Designing a minibinder for an RND efflux adaptor subunit

How does a small protein hold on to a surface where greasy side chains lie among charges of both signs? It has to cover the nonpolar groups while leaving partners for the polar ones. That is the problem posed by this site on the periplasmic adaptor subunit of an RND efflux transporter from Prosthecochloris. Every structure and binding outcome here comes from computer prediction, and none from measurement.

The target, possibly one domain of the protein: MAVSFCLVLGACHGGGESLPSAAHDVVRAETDGVAEALQVVRPGGEDVIAVPSSAVFMRGQLEGLQVLGPDGAMSVRWVRTGSEMDGTVAVLSGLDAGEIVVVPYDPSLEEGDLVTPKQ

The starting 89-residue binder: MIEELIKKLEELGIAYNYDEESGILIVFLSEDLRLAVEENKRKGVGKFMVSFLYGKPSSEIDYDYGDVERPKKNISLEEALEIIKEYAQ

Predicted complex (target, then binder):
Amino acid sequence: MAVSFCLVLGACHGGGESLPSAAHDVVRAETDGVAEALQVVRPGGEDVIAVPSSAVFMRGQLEGLQVLGPDGAMSVRWVRTGSEMDGTVAVLSGLDAGEIVVVPYDPSLEEGDLVTPKQ
Amino acid sequence: MIEELIKKLEELGIAYNYDEESGILIVFLSEDLRLAVEENKRKGVGKFMVSFLYGKPSSEIDYDYGDVERPKKNISLEEALEIIKEYAQ
């Protein structure tokens, strides 16, 4: 006698009508501005990735930027900086051209905040 | 917890510098590599962010590529220790 079994995956009764509609734990924030990291040629012919100097902050012995991902999520990125010229600073390591950084550094932002610039 | 990680580093004999003011732990893995480790305390997450810092602290480094990599986020204590053990000299 062969015994068949049905795997019963009853939909549980879905009686709970008010599903939690709470948003996930993402914090939304606004910042004064952003800048795109640009590959620029400085006087003297040096080709660098530059950001506004006010975007760079110090924490301990590290220099950092607040980088926005494609979804607007802020992540702190440690960088090495070079020379400052005309209100911009060269980023020697830690940043790619085209990446978006918060300007100026905004200490109210925390890792993972969804950030939109003010108009 | 950052304090527990520090205790593990001491047990392993791995050099580190912890700046209590900034909350940043620097782990010295080799002549050319440091980790920056921070605890993410938002909403009691208890996870770490780990960044690879290439180059010597007293001079610009000769490495032309990958001096600082994107951080690894949401790293558990165990994962941080695995990274540290993998790269320690």

At the outset, binder I24 packs against target R59, L62 and W78, while binder E38 pairs with target R59 and hydrogen bonds to W78. Binder V68 rests on target W78 and V79. Further salt bridges join binder R42 to target E110 and D113, binder R70 to target E99, and binder K73 to target E111. Mutations are always in the binder, and each design is compared with the current lead, initially this starting sequence.

1. Do R42V, M49W and V68H together leave binding intact? Result: No, they are predicted to impair it. No reliable pose emerges, so we can only consider what is removed: R42's salt bridges, M49's packing on target E111, and V68's fit against target W78 and V79. Any of these could matter, and the starting design stays.

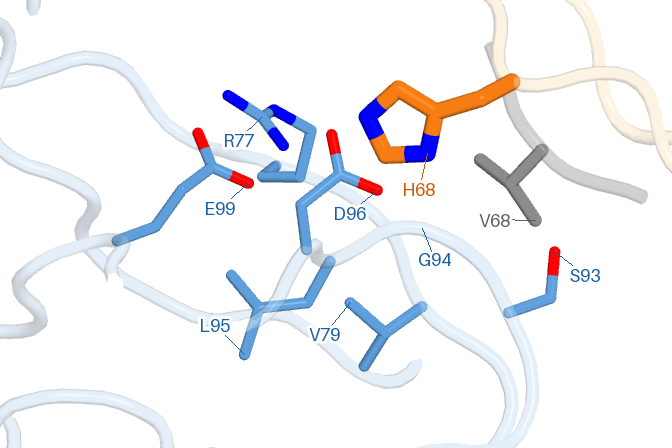
V68H laid onto the earlier pose near target R77, V79 and S93, with the old side chain gray, the new one orange and target residues blue. Dashes in these pictures mark polar contacts in a single prediction; the description keeps to bonds found in a majority of the models.

2. Would you expect M49R to help this binder engage the target? Result: Yes, it is predicted to help. Methionine only packs against target E111, whereas arginine adds a salt bridge to it and also lies against target V76. The pose shifts, moving binder R34 away from the like charge of target R80. Pairing with the glutamate plausibly outweighs the new proximity to positive target R59. M49R enters the current lead.

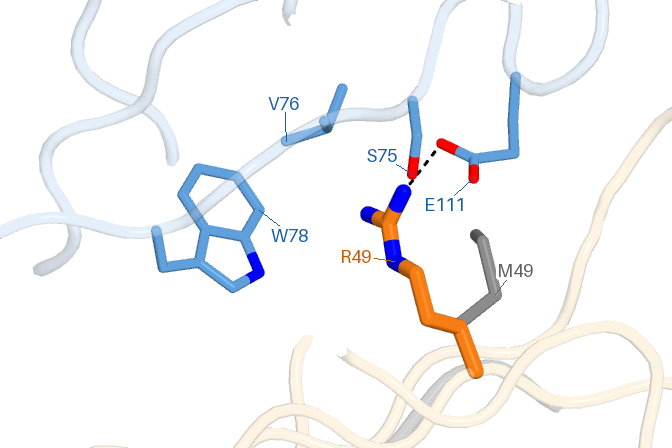
M49R with target S75, V76, W78 and E111.

3. Is E38H better, worse or the same as the current lead? Result: Far worse, by prediction. In the lead, this strand glutamate both hydrogen bonds to target W78 and packs against it. With histidine, the model finds no convincing placement for the binder. A shorter, mostly neutral ring probably cannot stand in for the carboxylate.

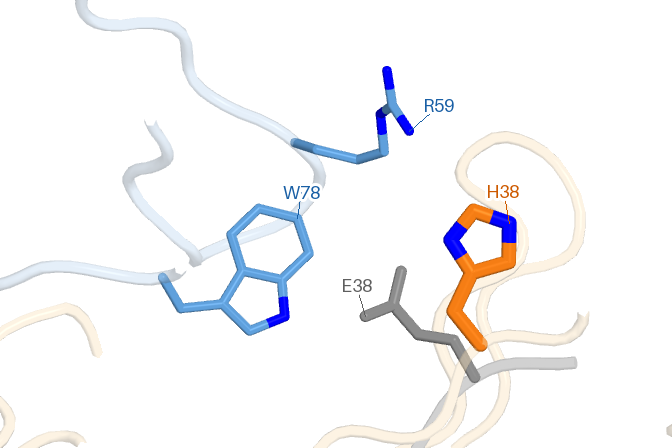
E38H beside target R59 and W78.

4. Does binding survive I24H, R42K and K43R? Result: No, it is predicted to suffer badly, and no dependable pose remains. The lysine and arginine swaps preserve charge, while I24H puts a polar ring where isoleucine packs on target R59, L62 and W78. That makes I24H a natural suspect, although this design cannot separate the three.

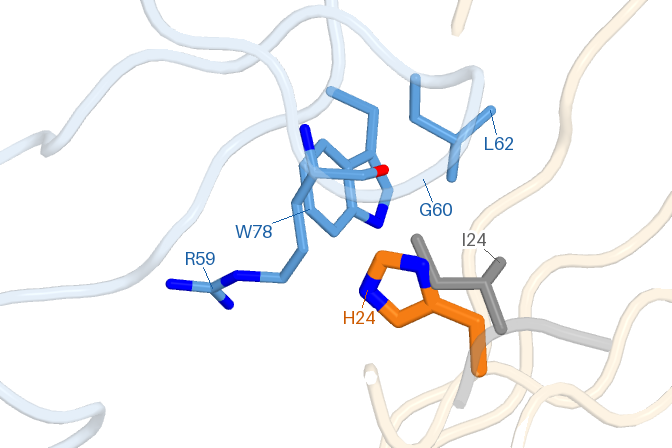
I24H among target R59, G60, L62 and W78.

5. Should K73N help engagement? Result: No, it is expected to hinder it. The loop lysine packs on target S75, while the shorter asparagine merely grazes S75 and E111. The pose moves, and binder R49 loses its packing on target V76 and E111. A long side chain here may help keep this edge seated.

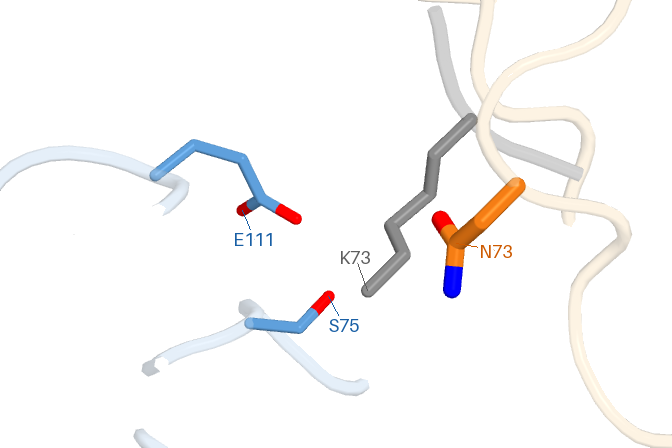
K73N near target S75 and E111.

6. How does E38G compare with the current lead? Result: Far worse in the prediction, with no trustworthy pose. Glycine removes both the hydrogen bond to target W78 and the packing against it, and may also loosen the strand. Since a ring and an absent side chain both fare badly, glutamate itself seems to matter.

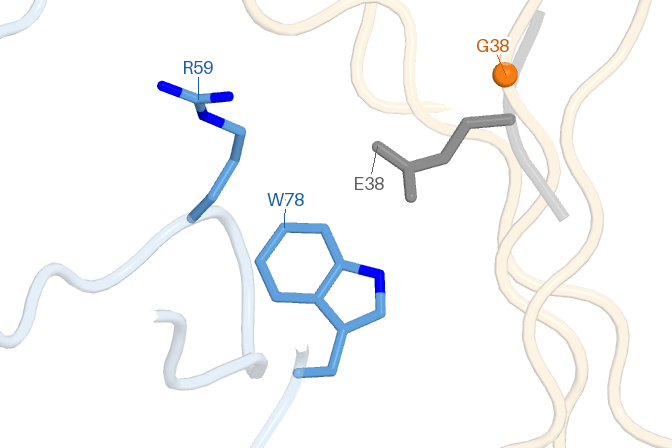
E38G beside target R59 and W78.

7. Do K56E, P57A and K73Q leave binding intact? Result: Yes, predicted binding is essentially untouched. K56 and P57 only brush target R80, and their replacements make no lasting contact. Q73 trades packing on target S75 for light touches, and binder R49 loses packing on target E111. New hydrogen bonds, from the backbone of binder Y65 to target R80 and from binder D67 to target S93, may compensate. The current lead stands.

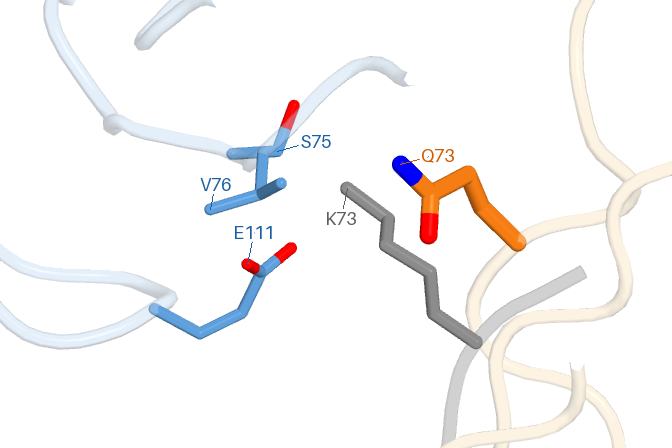
K73Q with target S75, V76 and E111.

8. Would you expect L53M to improve engagement? Result: No, computed engagement seems unaffected. Leucine skims target L62 and W78, while flexible methionine settles against L62. As the pose shifts, binder V68 gains contacts with target W78 and S93, but binder P71 and K73 lose their packing. The exchange appears even, and L53 stays.

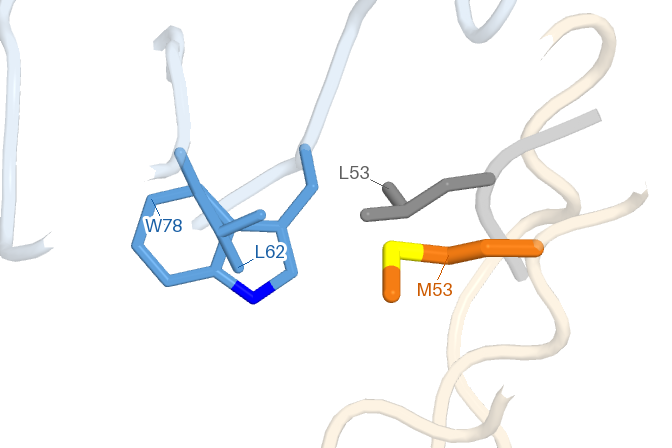
L53M next to target L62 and W78.

9. Is I24Y better, worse or the same? Result: Far worse, according to the model, which cannot place the binder with confidence. Isoleucine fits against target R59, L62 and W78 at once. Tyrosine is larger, flatter and polar at its tip, so it probably cannot take that place without disturbing its neighbors.

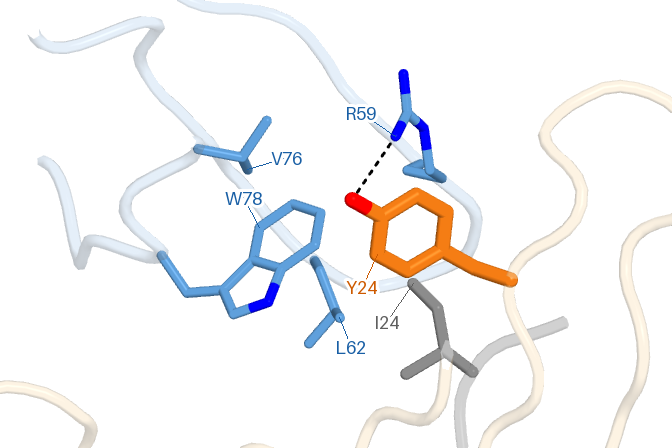
I24Y among target R59, L62, V76 and W78.

10. Does Y63L preserve binding? Result: Yes, the prediction hardly moves. The loop tyrosine makes only glancing contact with target L92, and leucine instead packs on target L62. Binder P71 and K73 meanwhile lose their packing on target R77 and S75, perhaps cancelling the gain. The mutation is not kept.

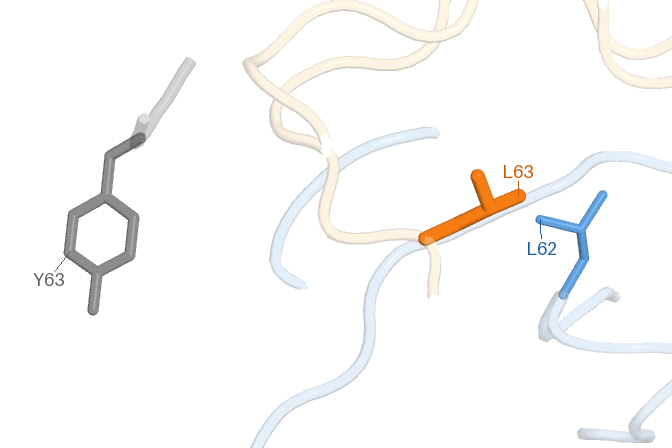
Y63L beside target L62, with the old binder laid onto the new pose.

11. Would S51M help the binder engage? Result: No, it is predicted to hinder engagement, and the pose becomes uncertain. The small strand serine sits just within reach of target W78. A longer side chain might crowd the residues around that ring, but without a pose this remains a guess.

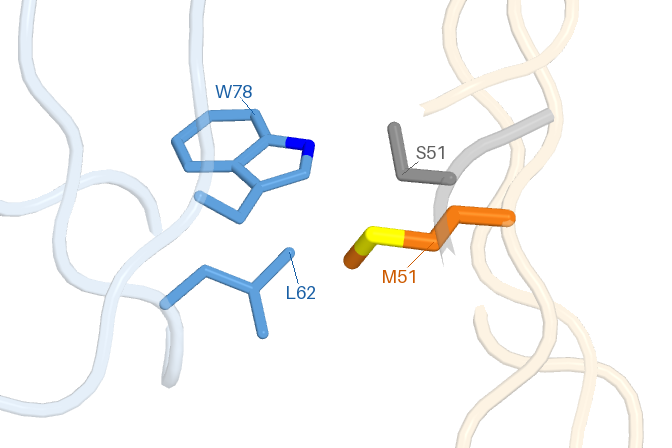
S51M near target L62 and W78.

12. Where does N40I stand against the current lead? Result: Better, as modelled. Asparagine has no consistent target contact, whereas isoleucine packs on target E111, though binder R42 loses packing on target E110. Glutamate has a nonpolar stem to lean on, and isoleucine suits a strand, so either could contribute. N40I joins the current lead.

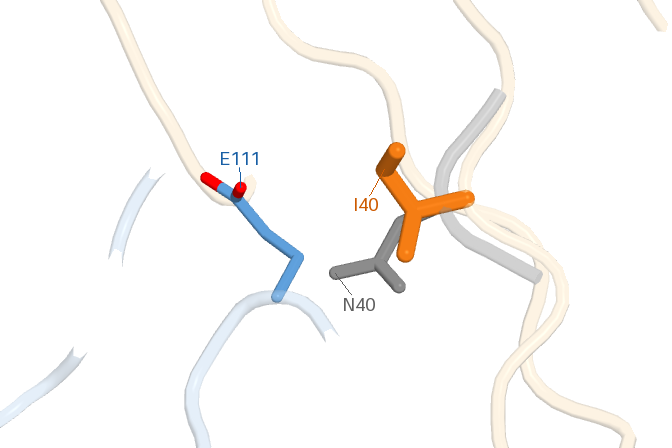
N40I beside target E111, with the old binder laid onto the new pose.

13. Do S22A, D62L and G66T leave binding intact? Result: Yes, and they are predicted to improve it. A22 packs on target R59 as serine did. Binder position 62 moves its light contact from target R80 and S93 to Q61, and T66 now brushes R80 and S93. In the shifted pose, binder K43 pairs with target D25 and binder D64 with target R80, while binder R42 leaves target D113. The gain may come from this reseating, but no single mutation can claim it. All three are carried forward.

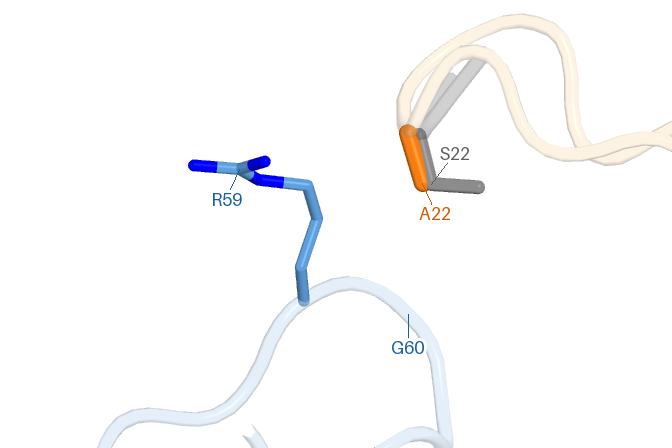
S22A next to target R59 and G60.

14. Would you expect Y63F to help? Result: Yes, the model says it should. Tyrosine packs on target Q61 and L62, while F63 hydrogen bonds to Q61 through its backbone. Binder L62 now packs on target Q61, binder L53 on target L62, and binder R49 bonds to the backbone of target V76. Losing the hydroxyl may let the loop and its neighbors settle more closely. Y63F enters the current lead.

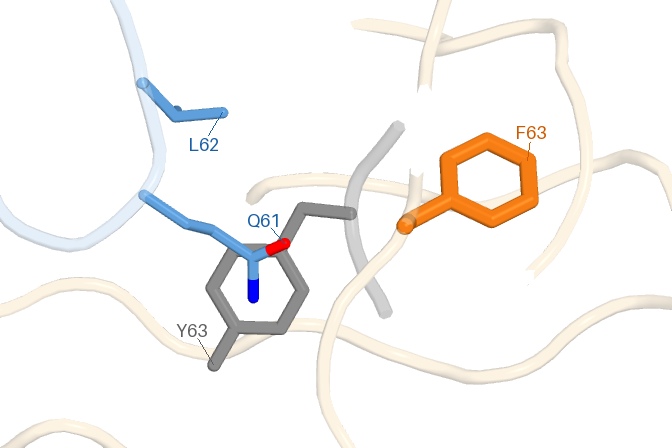
Y63F with target Q61 and L62.

15. Is V68K better, worse or the same? Result: Worse, by prediction. Valine packs on target W78, V79 and S93, and its backbone hydrogen bonds to S93. Lysine holds none of this. The pose shifts, and although binder R42 regains target D113, binder F63 and R49 lose hydrogen bonds. This spot appears to suit a compact nonpolar side chain.

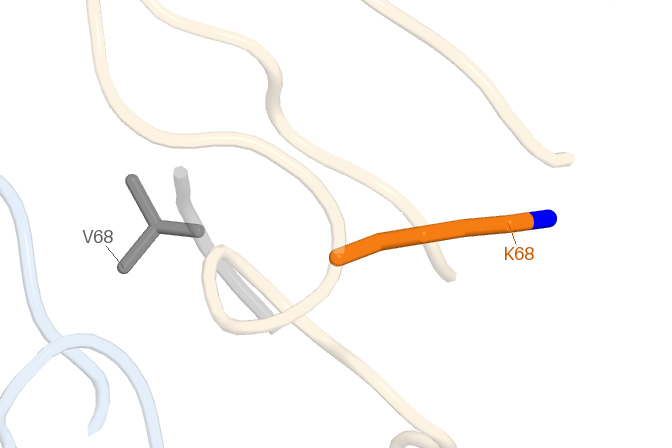
V68K with the old binder laid onto the new pose and no target residue close enough to draw.

16. Does the reversal I40N leave binding intact? Result: Yes, computed binding is about the same. Packing on target E111 fades to a light touch, but the pose shifts and binder R42 recovers salt bridges to target E110 and D113. Isoleucine's earlier advantage therefore seems to depend on its surroundings. The current lead keeps I40.

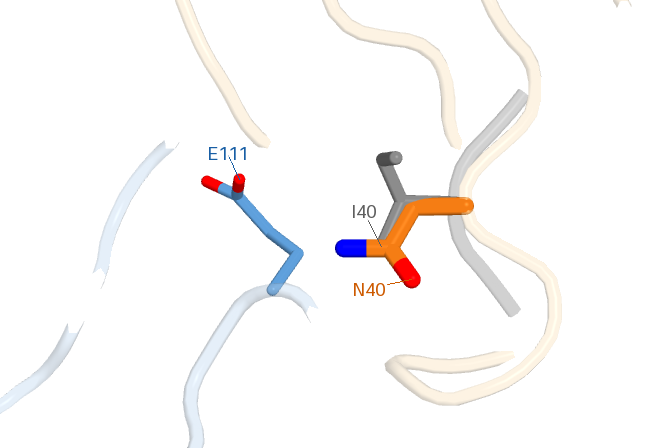
I40N beside target E111.

17. Should R42E, S51Y and F63Y aid engagement? Result: No, they are predicted to hinder it severely. R42E removes a salt bridge to target D25 and introduces a like charge. Y51 packs on target R77 and W78 and bonds to the backbone of V76 and W78, but the pose shifts and binder V68 loses target W78. Y63 keeps the backbone bond to target Q61. Charge reversal and displacement are both plausible causes, and the new contacts do not rescue the design.

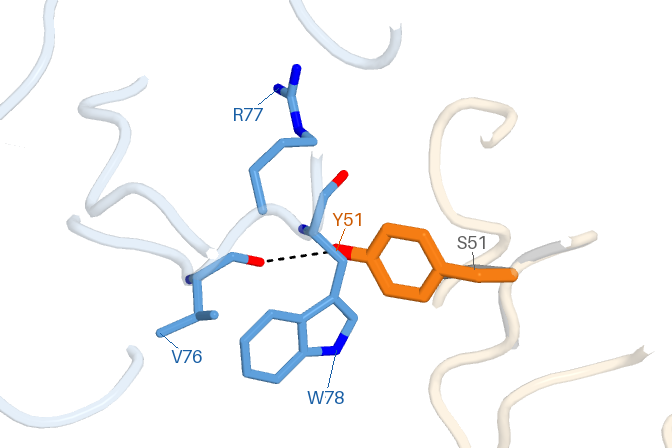
S51Y with target V76, R77 and W78, the old binder laid onto the new pose.

18. How does Y65R compare? Result: Far worse in the model. In the lead, this loop tyrosine packs on target L62, V79 and R80, hydrogen bonds to the backbone of target E63 and V79, and bonds to R80 through its own backbone. Arginine makes no stable contact, and binder R49, L53 and F63 lose interactions too. A positive charge near target R80 is probably a poor substitute for a ring that both packs and bonds.

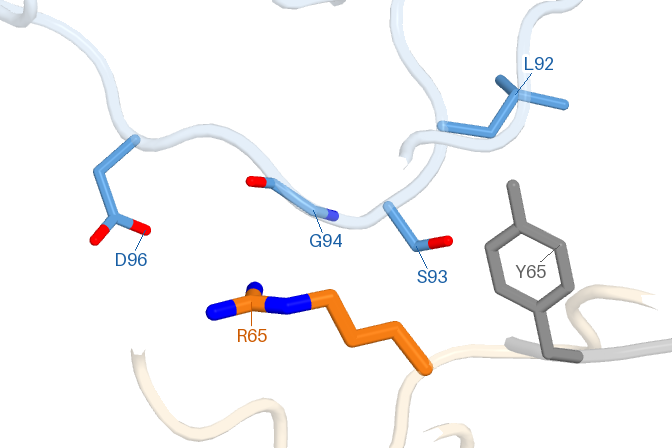
Y65R near target L92, S93, G94 and D96, with the old binder laid onto the new pose.

19. Do I24Y, E38R and Y65R together leave binding intact? Result: No, they are predicted to impair it greatly. Y24 retains packing on target R59, L62 and W78 and adds bonds to the backbone of R59 and Q61, so tyrosine can fit in this setting. R38 pairs with target E111, but loses the hydrogen bond to W78 and sits near positive R59. R65 only grazes target R80. Blame cannot be divided, though each position also fares badly when mutated alone.

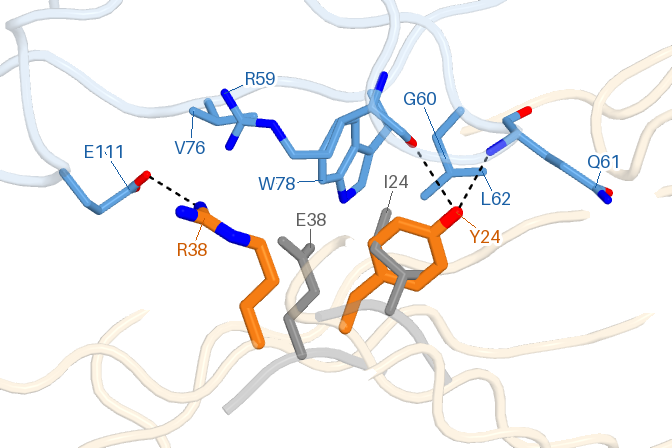
I24Y and E38R among target R59, Q61, L62, V76, W78 and E111.

The best design overall is design 14, carrying S22A, N40I, M49R, D62L, Y63F and G66T. It is predicted to bind far better than the start, with a confidently modelled interface.

Its sequence: MIEELIKKLEELGIAYNYDEEAGILIVFLSEDLRLAVEEIKRKGVGKFRVSFLYGKPSSEILFDYTDVERPKKNISLEEALEIIKEYAQ

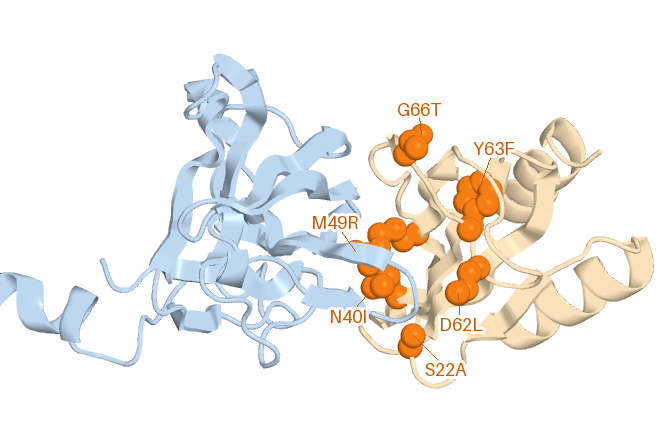
The whole final complex, with the target pale blue, the binder pale orange and side chains that differ from the start as orange spheres.

What, then, does this target want? The predictions favor a center built around target L62, W78 and V79: compact nonpolar side chains at binder I24 and V68, a glutamate at 38 to hydrogen bond to W78, and a tyrosine at 65 to pack and reach the target backbone. Phenylalanine is favored over tyrosine at 63, while 53 accepts leucine or methionine and isoleucine at 40 helps only in some settings.

Around that center, the predictions favor long positive side chains facing the target's acids, most clearly binder R49 at target E111. Binder K73 shares that partner, binder R42 and K43 meet target D25, and binder R70 meets target D96 and E99. They disfavor replacing E38 or Y65, a ring at 24, extra bulk at 51, lysine at 68 and asparagine at 73. A new contact appears worthwhile only when the rest of the interface stays well seated.